Fitting a nanobody to a YybH family protein

A tyrosine sits on one of the target's helices, right beside a histidine, offering a binder both an aromatic face to lean on and a hydroxyl to hydrogen bond with. Around it lie leucine-bearing loops and several strands. The target is a YybH family protein from Ancylobacter, possibly a single domain of it, and the binder is a nanobody of 119 residues. All structures and binding outcomes here are computed predictions, with nothing measured in an assay.

The target sequence is MASVFRAGESCAINKHRRGSHMSLLSVTNDVETRWNAAASPWDAAALADIYNDDALFFGLLPEFFVGRRAIEAYFSHYVGLYSGVSLSLVDQEIREISPTIVAAQGFGEIRNTHCDGLVVSSRVRTSLVMTRSAKGWGISLHHFSHIPASFPKRALPAEA

The starting nanobody is QVQLQESGGGLVQAGGSLRLSCAASGSTSRIIFVGWYRQAPGKLRELVAAIINFVGKGYADSVKGRFTISRDNAKNTVYLQMNSLKAEDTAVYYCNAYVSEDGRLREYWGQGTQVTVSS

Computed backbone of the complex, before any changes:
């Protein structure tokens, strides 16, 4: 990351094209914004369209979903259950793998509004790989997982 | 294909506690939503608590801080711990679940369990 004095640089160096955290954050923010627009109201096809054709997906169902069509089927499971869903990507560590590949890992805060009006809130772990193509940035890998419910001070699981 | 059976209802004094159970049987592997509804005589059915995707939880304002929903995945059972019960909590409590079957959701209901809170 650039040094603290970058903000105080002379007028001759105020243009920058470096892979700063702020520039990589715009990639994740774009995907997040499009995801939220497609999720409220819930639109399984619009959600799937954010993913690249060959994307890899673990949602919160137990199955592994491969490809945009399978990912649309995953999102279609929820049609009629929620009037809207929002996802907030928080505490993300973002890495430029290449000029066309960005990885992000952190947490998702999910708010599901049930059609009866009750809001369900959850926090999950997220990993994303985003890839740039002619049509823009799309998701090539998206993994949701649960945060472990118990966290004993001993290293061994208490129950199985 | 899924059957839901509530238990744990009964008569309790105001300020007391009850724990309701919703045991699921049959093709239970794909339950994605469990909700507790209640219905008092002459009132509309109200969704009071829900648990989704094993971890996400939500509560109606009228029960927030007093009721806790939880799930035992190994037993396919969802619990509603009801503390600090009030007369207005008197109702038949129903377990509701959505199950992902063949790419679509199926909705299931239990038969209900009566909770009566004496003043």
């Amino acid at each position: 990351m650039a040094s603290v004095f970058r903000a105080g640089e002379s007028c001759a160096i105020n243009k920058h094209r470096r892979g700063s955290h702020m520039s990589l954050l715009s990639v994740t923010n774009d995907v997040e914004t499009r995801w939220n627009a497609a999720a409220s109201p819930w639109d399984a096809a619009a959600l799937a369209d954010i993913y690249n054709d060959d994307a890899l997906f673990f949602g919160l169902l137990p199955e592994f979903f491969v490809g945009r069509r399978a990912i649309e089927a995953y999102f279609s499971h929820y049609v009629g259950l929620y009037s809207g869903v929002s996802l907030s990507l928080v505490d993300q560590e973002i890495r430029e793998i290449s000029p066309t590949i960005v990885a992000a890992q952190g947490f998702g805060e999910i708010r599901n509004t049930h059609c009866d009006g009750l809001v369900v809130s959850s926090r999950v772990r997220t990993s994303l790989v985003m890839t740039r193509s002619a049509k823009g940035w799309g998701i090539s890998l998206h993994h949701f997982s649960h945060i472990p419910a118990s966290f004993p001070k001993r290293a061994l699981p208490a129950e199985a | 294909q899924v059957q839901l059976q509530e238990s744990g209802g009964g008569l309790v004094q105001a300020g007391g506690s009850l724990r309701l159970s919703c045991a699921a049987s049959g093709s239970t592997s794909r339950i994605i939503f469990v909700g507790w509804y209640r219905q008092a005589p002459g009132k509309l059915r109200e969704l009071v608590a829900a648990i989704i995707n094993f971890v996400g939880k939500g509560y109606a304002d009228s029960v927030k801080g007093r009721f806790t929903i939880s799930r035992d995945n190994a037993k396919n059972t969802v619990y509603l711990q009801m503390n600090s019960l009030k007369a207005e909590d008197t109702a038949v409590y129903y377990c509701n679940a959505y199950v992902s079957e063949d790419g679509r959701l199926r909705e299931y209901w239990g038969q209900g369990t009566q909770v009566t809170v004496s003043s």

Residues are numbered sequentially along each chain, without an antibody numbering scheme. That tyrosine is target Y78, and its neighbour is H77. At the start, the binder's CDR1 loop meets target E63, Y78, L81 and H114, CDR2 stretches from target L60 to the strand carrying V120, and CDR3 lies against target H77 and L81. Every edit is to the binder, and each candidate is compared with the working design, the best one so far.

Is L105→N, in CDR3, likely to gain or lose affinity? It is likely to gain. The leucine rests against target H77 and L81, whereas the asparagine hydrogen bonds to the backbone of target H77 and V79. Binder R104 adds a backbone hydrogen bond to H77, and binder I32 and I52 find new contacts, though K57 loses its backbone pairing with target S121. Exposed backbone near a helix end plausibly suits a small amide better than a hydrocarbon. This becomes the working design.

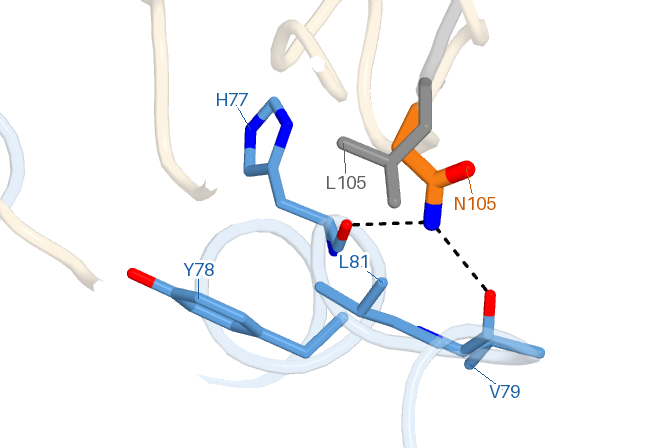
L105→N beside target H77, V79 and L81, with the old side chain gray, the new one orange and the target's residues blue. Here and below, any dashes link polar atoms that lie close in one sampled model; the discussion ignores those that don't recur across predictions.

Does Y98→F make the predicted binding tighter or looser? Much looser, and the complex no longer settles into a reliable arrangement. This CDR3 tyrosine lies against target L81, and the edit removes only its hydroxyl. That group has no evident partner on the target, so the contacts do not explain the loss.

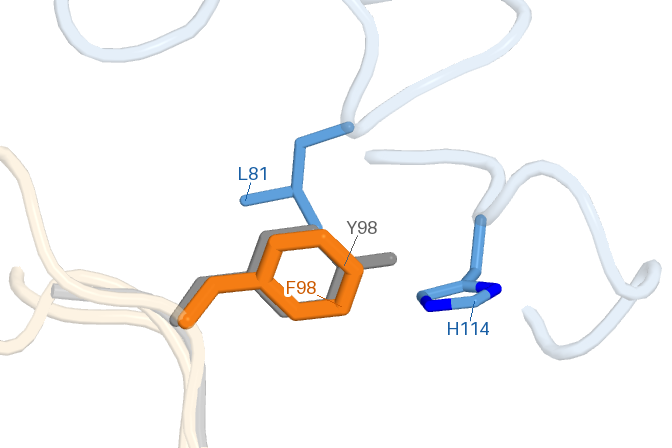
Y98→F, laid onto the working design's pose, near target L81 and H114.

Does N53→D + G58→Y sacrifice predicted binding strength? Yes, heavily, leaving no dependable pose. In CDR2, N53 touches target L60 and hydrogen bonds to Y78, while G58 skims target L118 to V120. A charge beside the leucine or a ring crowding the strand could be responsible.

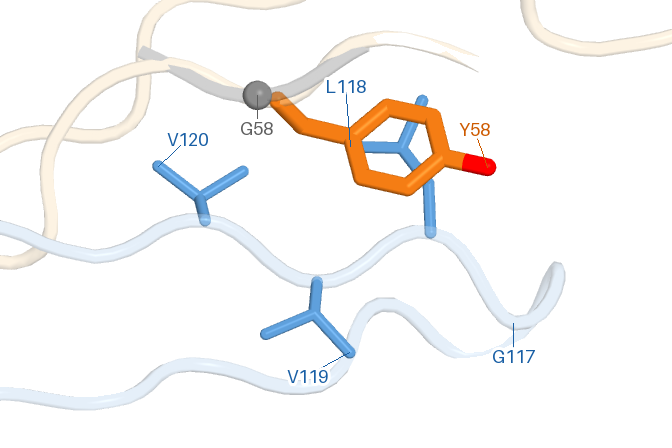
G58→Y, laid onto the working design's pose, beside target L118, V119 and V120.

Should I52→L + D102→P raise or lower the expected affinity? It should lower it sharply, and the binder's placement becomes uncertain. CDR2's I52 nestles among target Y82, N112 and V120, where leucine's different branching may fit poorly. D102 has no lasting target contact, but a proline there could reshape CDR3.

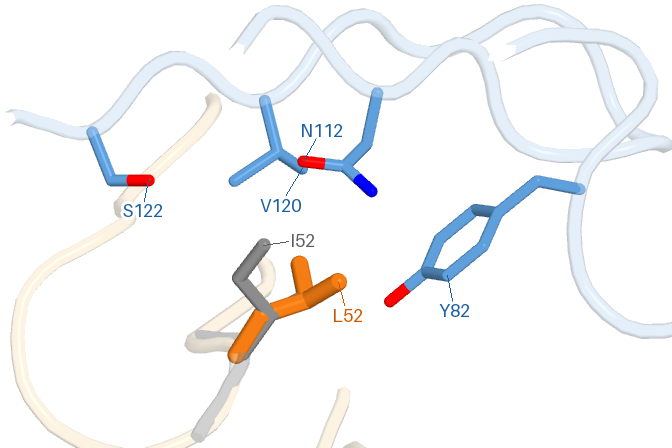
I52→L, laid onto the working design's pose, among target Y82, N112 and V120.

Is S29→N + I32→T + A50→L modelled to bind more tightly or more loosely? Far more loosely, with no convincing complex. In CDR1, threonine shrinks the nonpolar surface that I32 offers target Y78 and L81, while S29 only grazes target P62. In CDR2, leucine adds bulk where A50 brushes target L118 and V120. The effects cannot be separated.

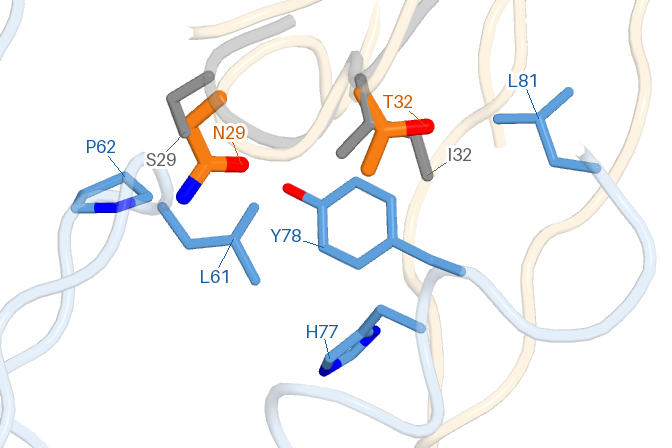
I32→T and S29→N, laid onto the working design's pose, near target P62, Y78 and L81.

Does G56→N + Y59→N + G103→S cost any predicted strength? Yes, a great deal, and no clear pose emerges. G56 and Y59 in CDR2 lightly meet the target strand from L118 to S122, and G103 in CDR3 skims target A73, S76 and H77. Such faint contacts explain little, though altered loop shapes might contribute.

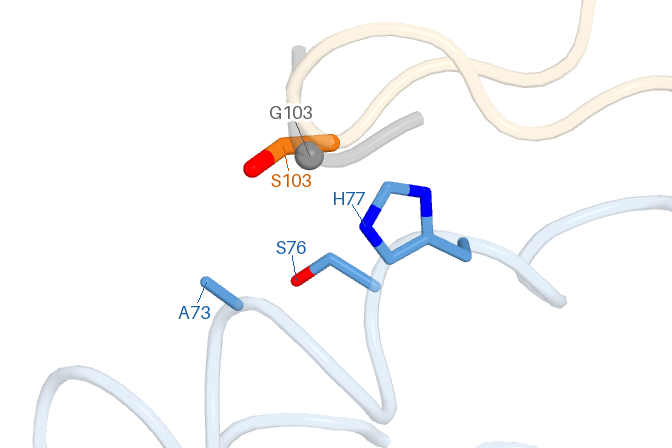
G103→S, laid onto the working design's pose, beside target A73, S76 and H77.

Is F33→P + N53→R + G58→L likely to gain or lose affinity? It is likely to lose a lot, and its position on the target is unresolved. Proline removes the CDR1 ring lying against target L81 and H114, arginine brings a long, charged chain toward L60 and Y78, and leucine adds bulk by the strand. Any of these could disturb the fit.

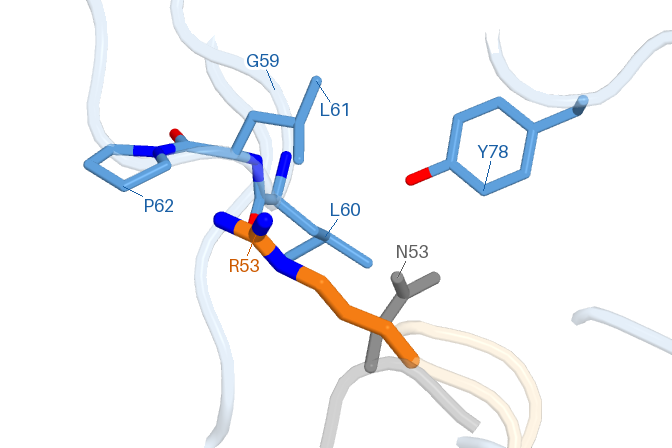
N53→R, laid onto the working design's pose, near target L60 and Y78.

Would R30→M + G56→S + G58→E tighten or loosen the computed binding? It would loosen it greatly, without a trustworthy pose. Methionine cannot keep the salt bridge from CDR1's R30 to target E63. Both CDR2 glycines also acquire side chains, one of them charged and near target L118 and V120, so the bridge may be only part of the story.

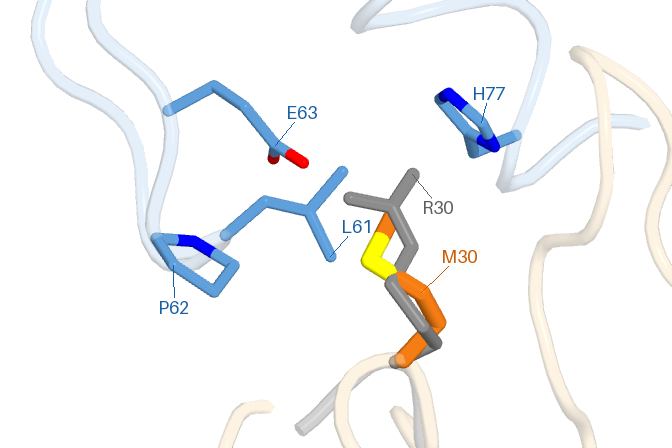
R30→M, laid onto the working design's pose, near target P62 and E63.

Does S29→K + I52→L + Y59→N give up predicted strength? Yes, by a wide margin, and the docking is again uncertain. Binder S29 and Y59 hardly engage the target, which makes I52, against target Y82, N112 and V120, the natural suspect. Still, both I52→L and Y59→N have appeared only alongside other edits.

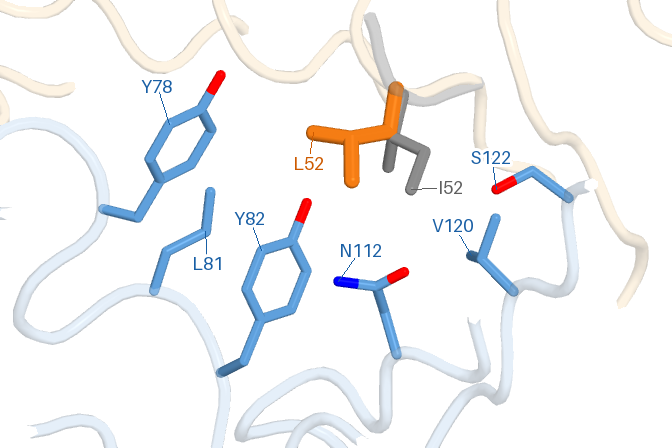
I52→L, laid onto the working design's pose, with target Y82, N112 and V120.

Is affinity expected to rise or fall with R30→D + Y98→F? It is expected to fall. The aspartate touches target P62 and puts a negative charge near E63, presumably turning attraction into repulsion. Binder F98 still meets target L81. Oddly, the loss is smaller than for Y98→F alone, which the contacts do not account for.

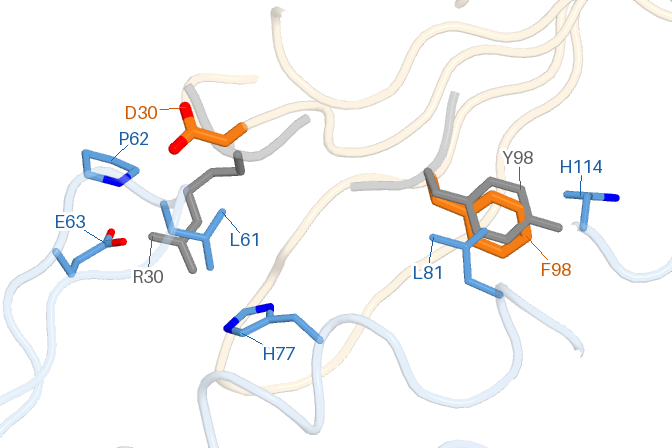
R30→D and Y98→F with target P62, E63 and L81.

Does F33→E + N53→F + F54→G bind more tightly or more loosely in the prediction? Much more tightly. Where binder F33 leans on target L81 and H114, the glutamate hydrogen bonds to H114 and lies against Y82, perhaps suiting those polar groups better. F53 gives up asparagine's contacts without forming steady new ones, and glycine replaces a CDR2 ring that by now has no steady partner. Binder K57 regains its pairing with target S121, while the framework's Y37 loses a hydrogen bond to target D116. Credit belongs to the set, which enters the working design.

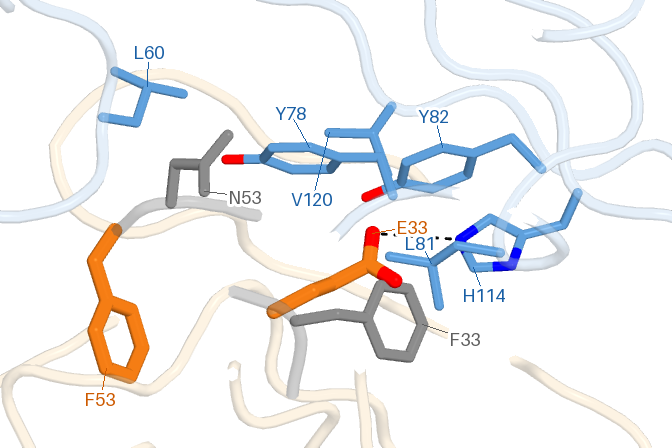
F33→E and N53→F among target L60, Y78, Y82 and H114.

Does I32→M sacrifice predicted binding strength? No, it is about preserved. Methionine keeps the contact with target Y78 and trades L81 for H77, suggesting some freedom in the shape of a nonpolar side chain here. With no clear gain, the working design keeps isoleucine.

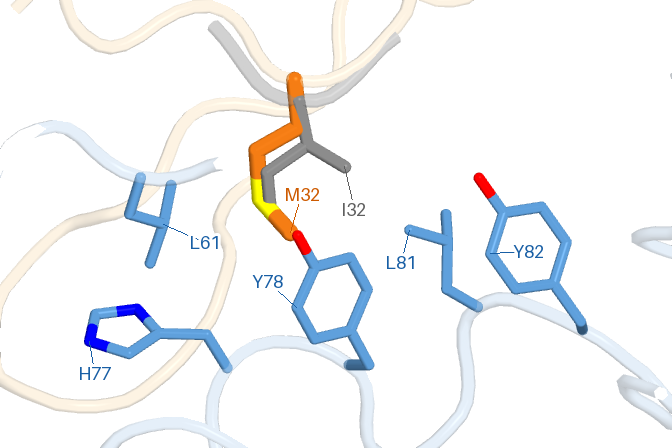
I32→M beside target H77, Y78 and L81.

Is G56→H + Y98→K likely to gain or lose affinity? It is likely to gain. Histidine settles against target S122, which glycine only brushes, and lysine keeps tyrosine's contact with target L81, probably through its hydrocarbon stem. Binder F53 now reaches target L60, and I52 meets Y82, although K57's backbone pairing goes again. Neither edit is isolated, and both are carried forward.

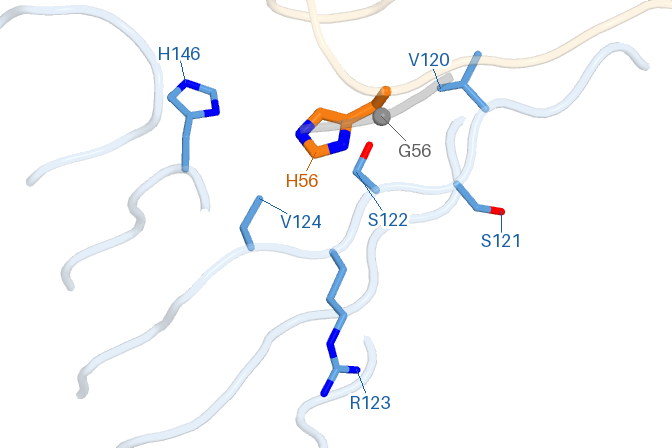
G56→H beside target V120, S121 and S122.

Is H56→R + E101→S predicted to hold the target more tightly or more loosely? Far more loosely. Yet arginine hydrogen bonds to target N112, S122 and the backbone of I110, and CDR3's S101 makes a backbone hydrogen bond to target H77. Meanwhile binder R30 loses its salt bridge, I32 leaves target L81, and R104 lets go of H77. The new bonds may come at the price of a poorer overall fit.

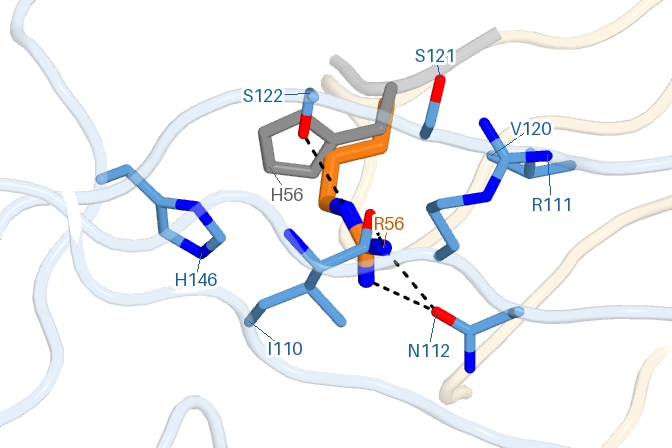
H56→R with target I110, N112 and S122.

Does E33→D + F53→L cost predicted strength? Yes, it does. In the working design, E33 hydrogen bonds to target Y82 and H114, but the shorter aspartate reaches only Y82. F53 lies against target L60, L61, Y78 and H146, whereas leucine loses L61 and meets H146 through a backbone hydrogen bond. Reduced reach at either position could explain the decline.

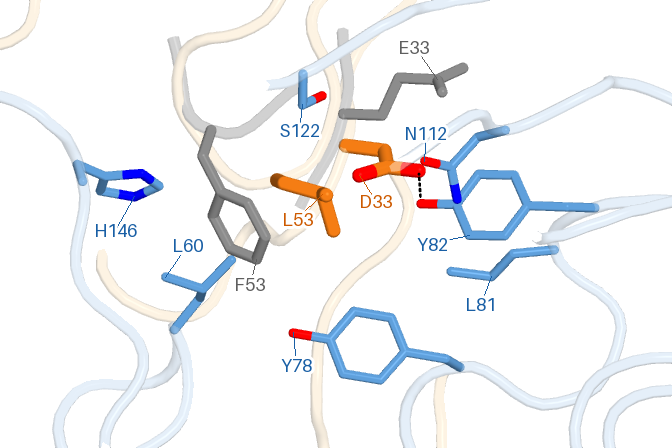
F53→L and E33→D among target L60, Y78, Y82 and H146.

Should E33→Y + G58→V + S100→R raise or lower the modelled affinity? It should lower it steeply, and no reliable pose remains. The edits remove the carboxylate serving target Y82 and H114, add bulk by the strand, and put a long arginine where CDR3's small S100 fits against target L61 and H77. Each is a plausible cause.

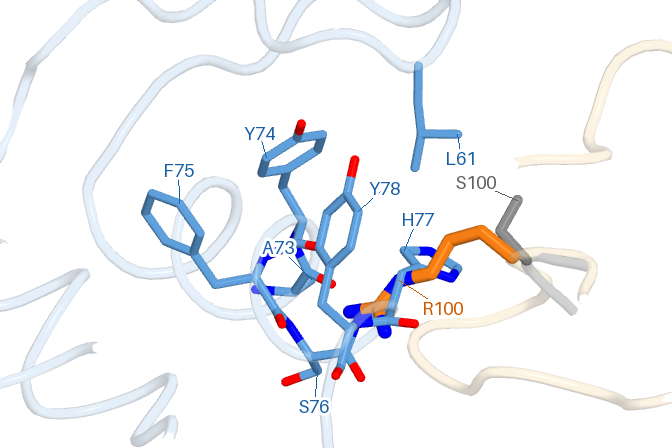
S100→R, laid onto the working design's pose, near target L61, Y74 and H77.

Does E33→F tighten or loosen the predicted binding? It loosens it greatly, leaving the complex ill-defined. Phenylalanine cannot replace glutamate's hydrogen bonds to target Y82 and H114. The starting design accommodates this very ring, so the reliance on glutamate seems to depend on the other edits made since.

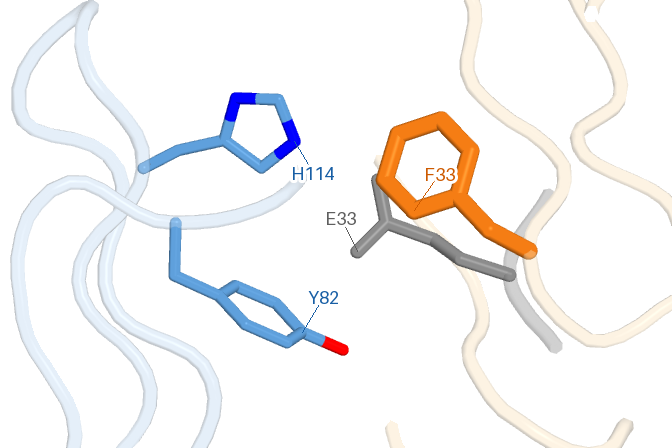
E33→F beside target Y82 and H114.

Does K57→M + S100→Y + G103→S sacrifice predicted strength? Yes, strength drops. Tyrosine adds target Y74 to serine's contacts, methionine only grazes target V120, and S103 loses glycine's light touch on the helix. Binder I32 slips off target L81 and F53 off Y78, so the larger CDR3 residues may displace useful packing.

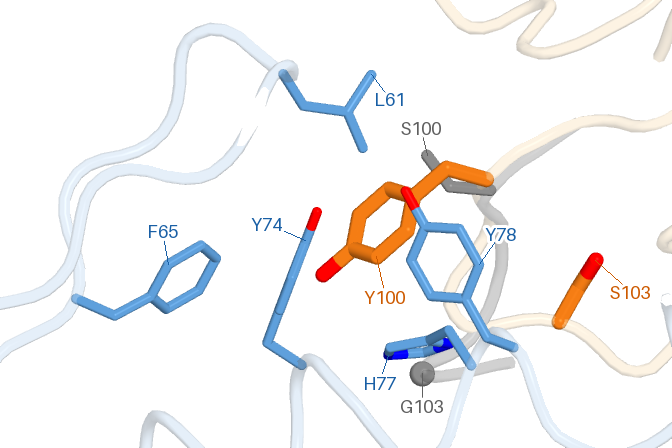
S100→Y and G103→S near target L61, Y74 and H77.

The best design overall carries F33→E + N53→F + F54→G + G56→H + Y98→K + L105→N. It is predicted to bind far better than the start, with a confidently modelled interface.

Its sequence is QVQLQESGGGLVQAGGSLRLSCAASGSTSRIIEVGWYRQAPGKLRELVAAIIFGVHKGYADSVKGRFTISRDNAKNTVYLQMNSLKAEDTAVYYCNAKVSEDGRNREYWGQGTQVTVSS

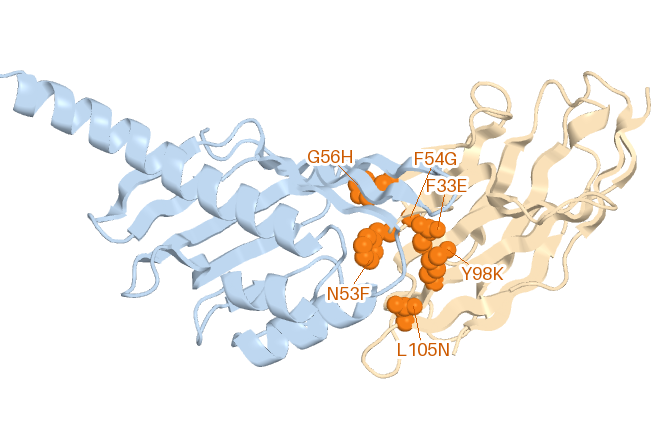
The whole final complex, with the target pale blue, the binder pale orange and the side chains that differ from the start as orange spheres.

The predictions favor a nonpolar core with well-placed polar partners around it. The clearest evidence is for asparagine at binder position 105, bonding to the backbone of target H77 and V79, and, in the final setting, glutamate at 33, reaching target Y82 and H114. For the core, they favor isoleucine or methionine at binder 32 against target Y78, isoleucine at 52 by target Y82, N112 and V120, and phenylalanine at 53 across target L60, L61, Y78 and H146. Binder R30 supplies a positive charge for target E63, H56 and K98 rest on target S122 and L81, and framework L47 covers target H114 and L118. Support for most of these comes from combined edits or contacts alone.

The predictions argue against phenylalanine at binder 98 or a return to it at 33. Less certainly, they discourage removing the positive charge at 30, shortening the side chain at 33, and adding bulk at 58 or 100. They also give little reward for extra hydrogen bonds when the salt bridge to target E63 and the packing around Y78 and L81 are disturbed along the way.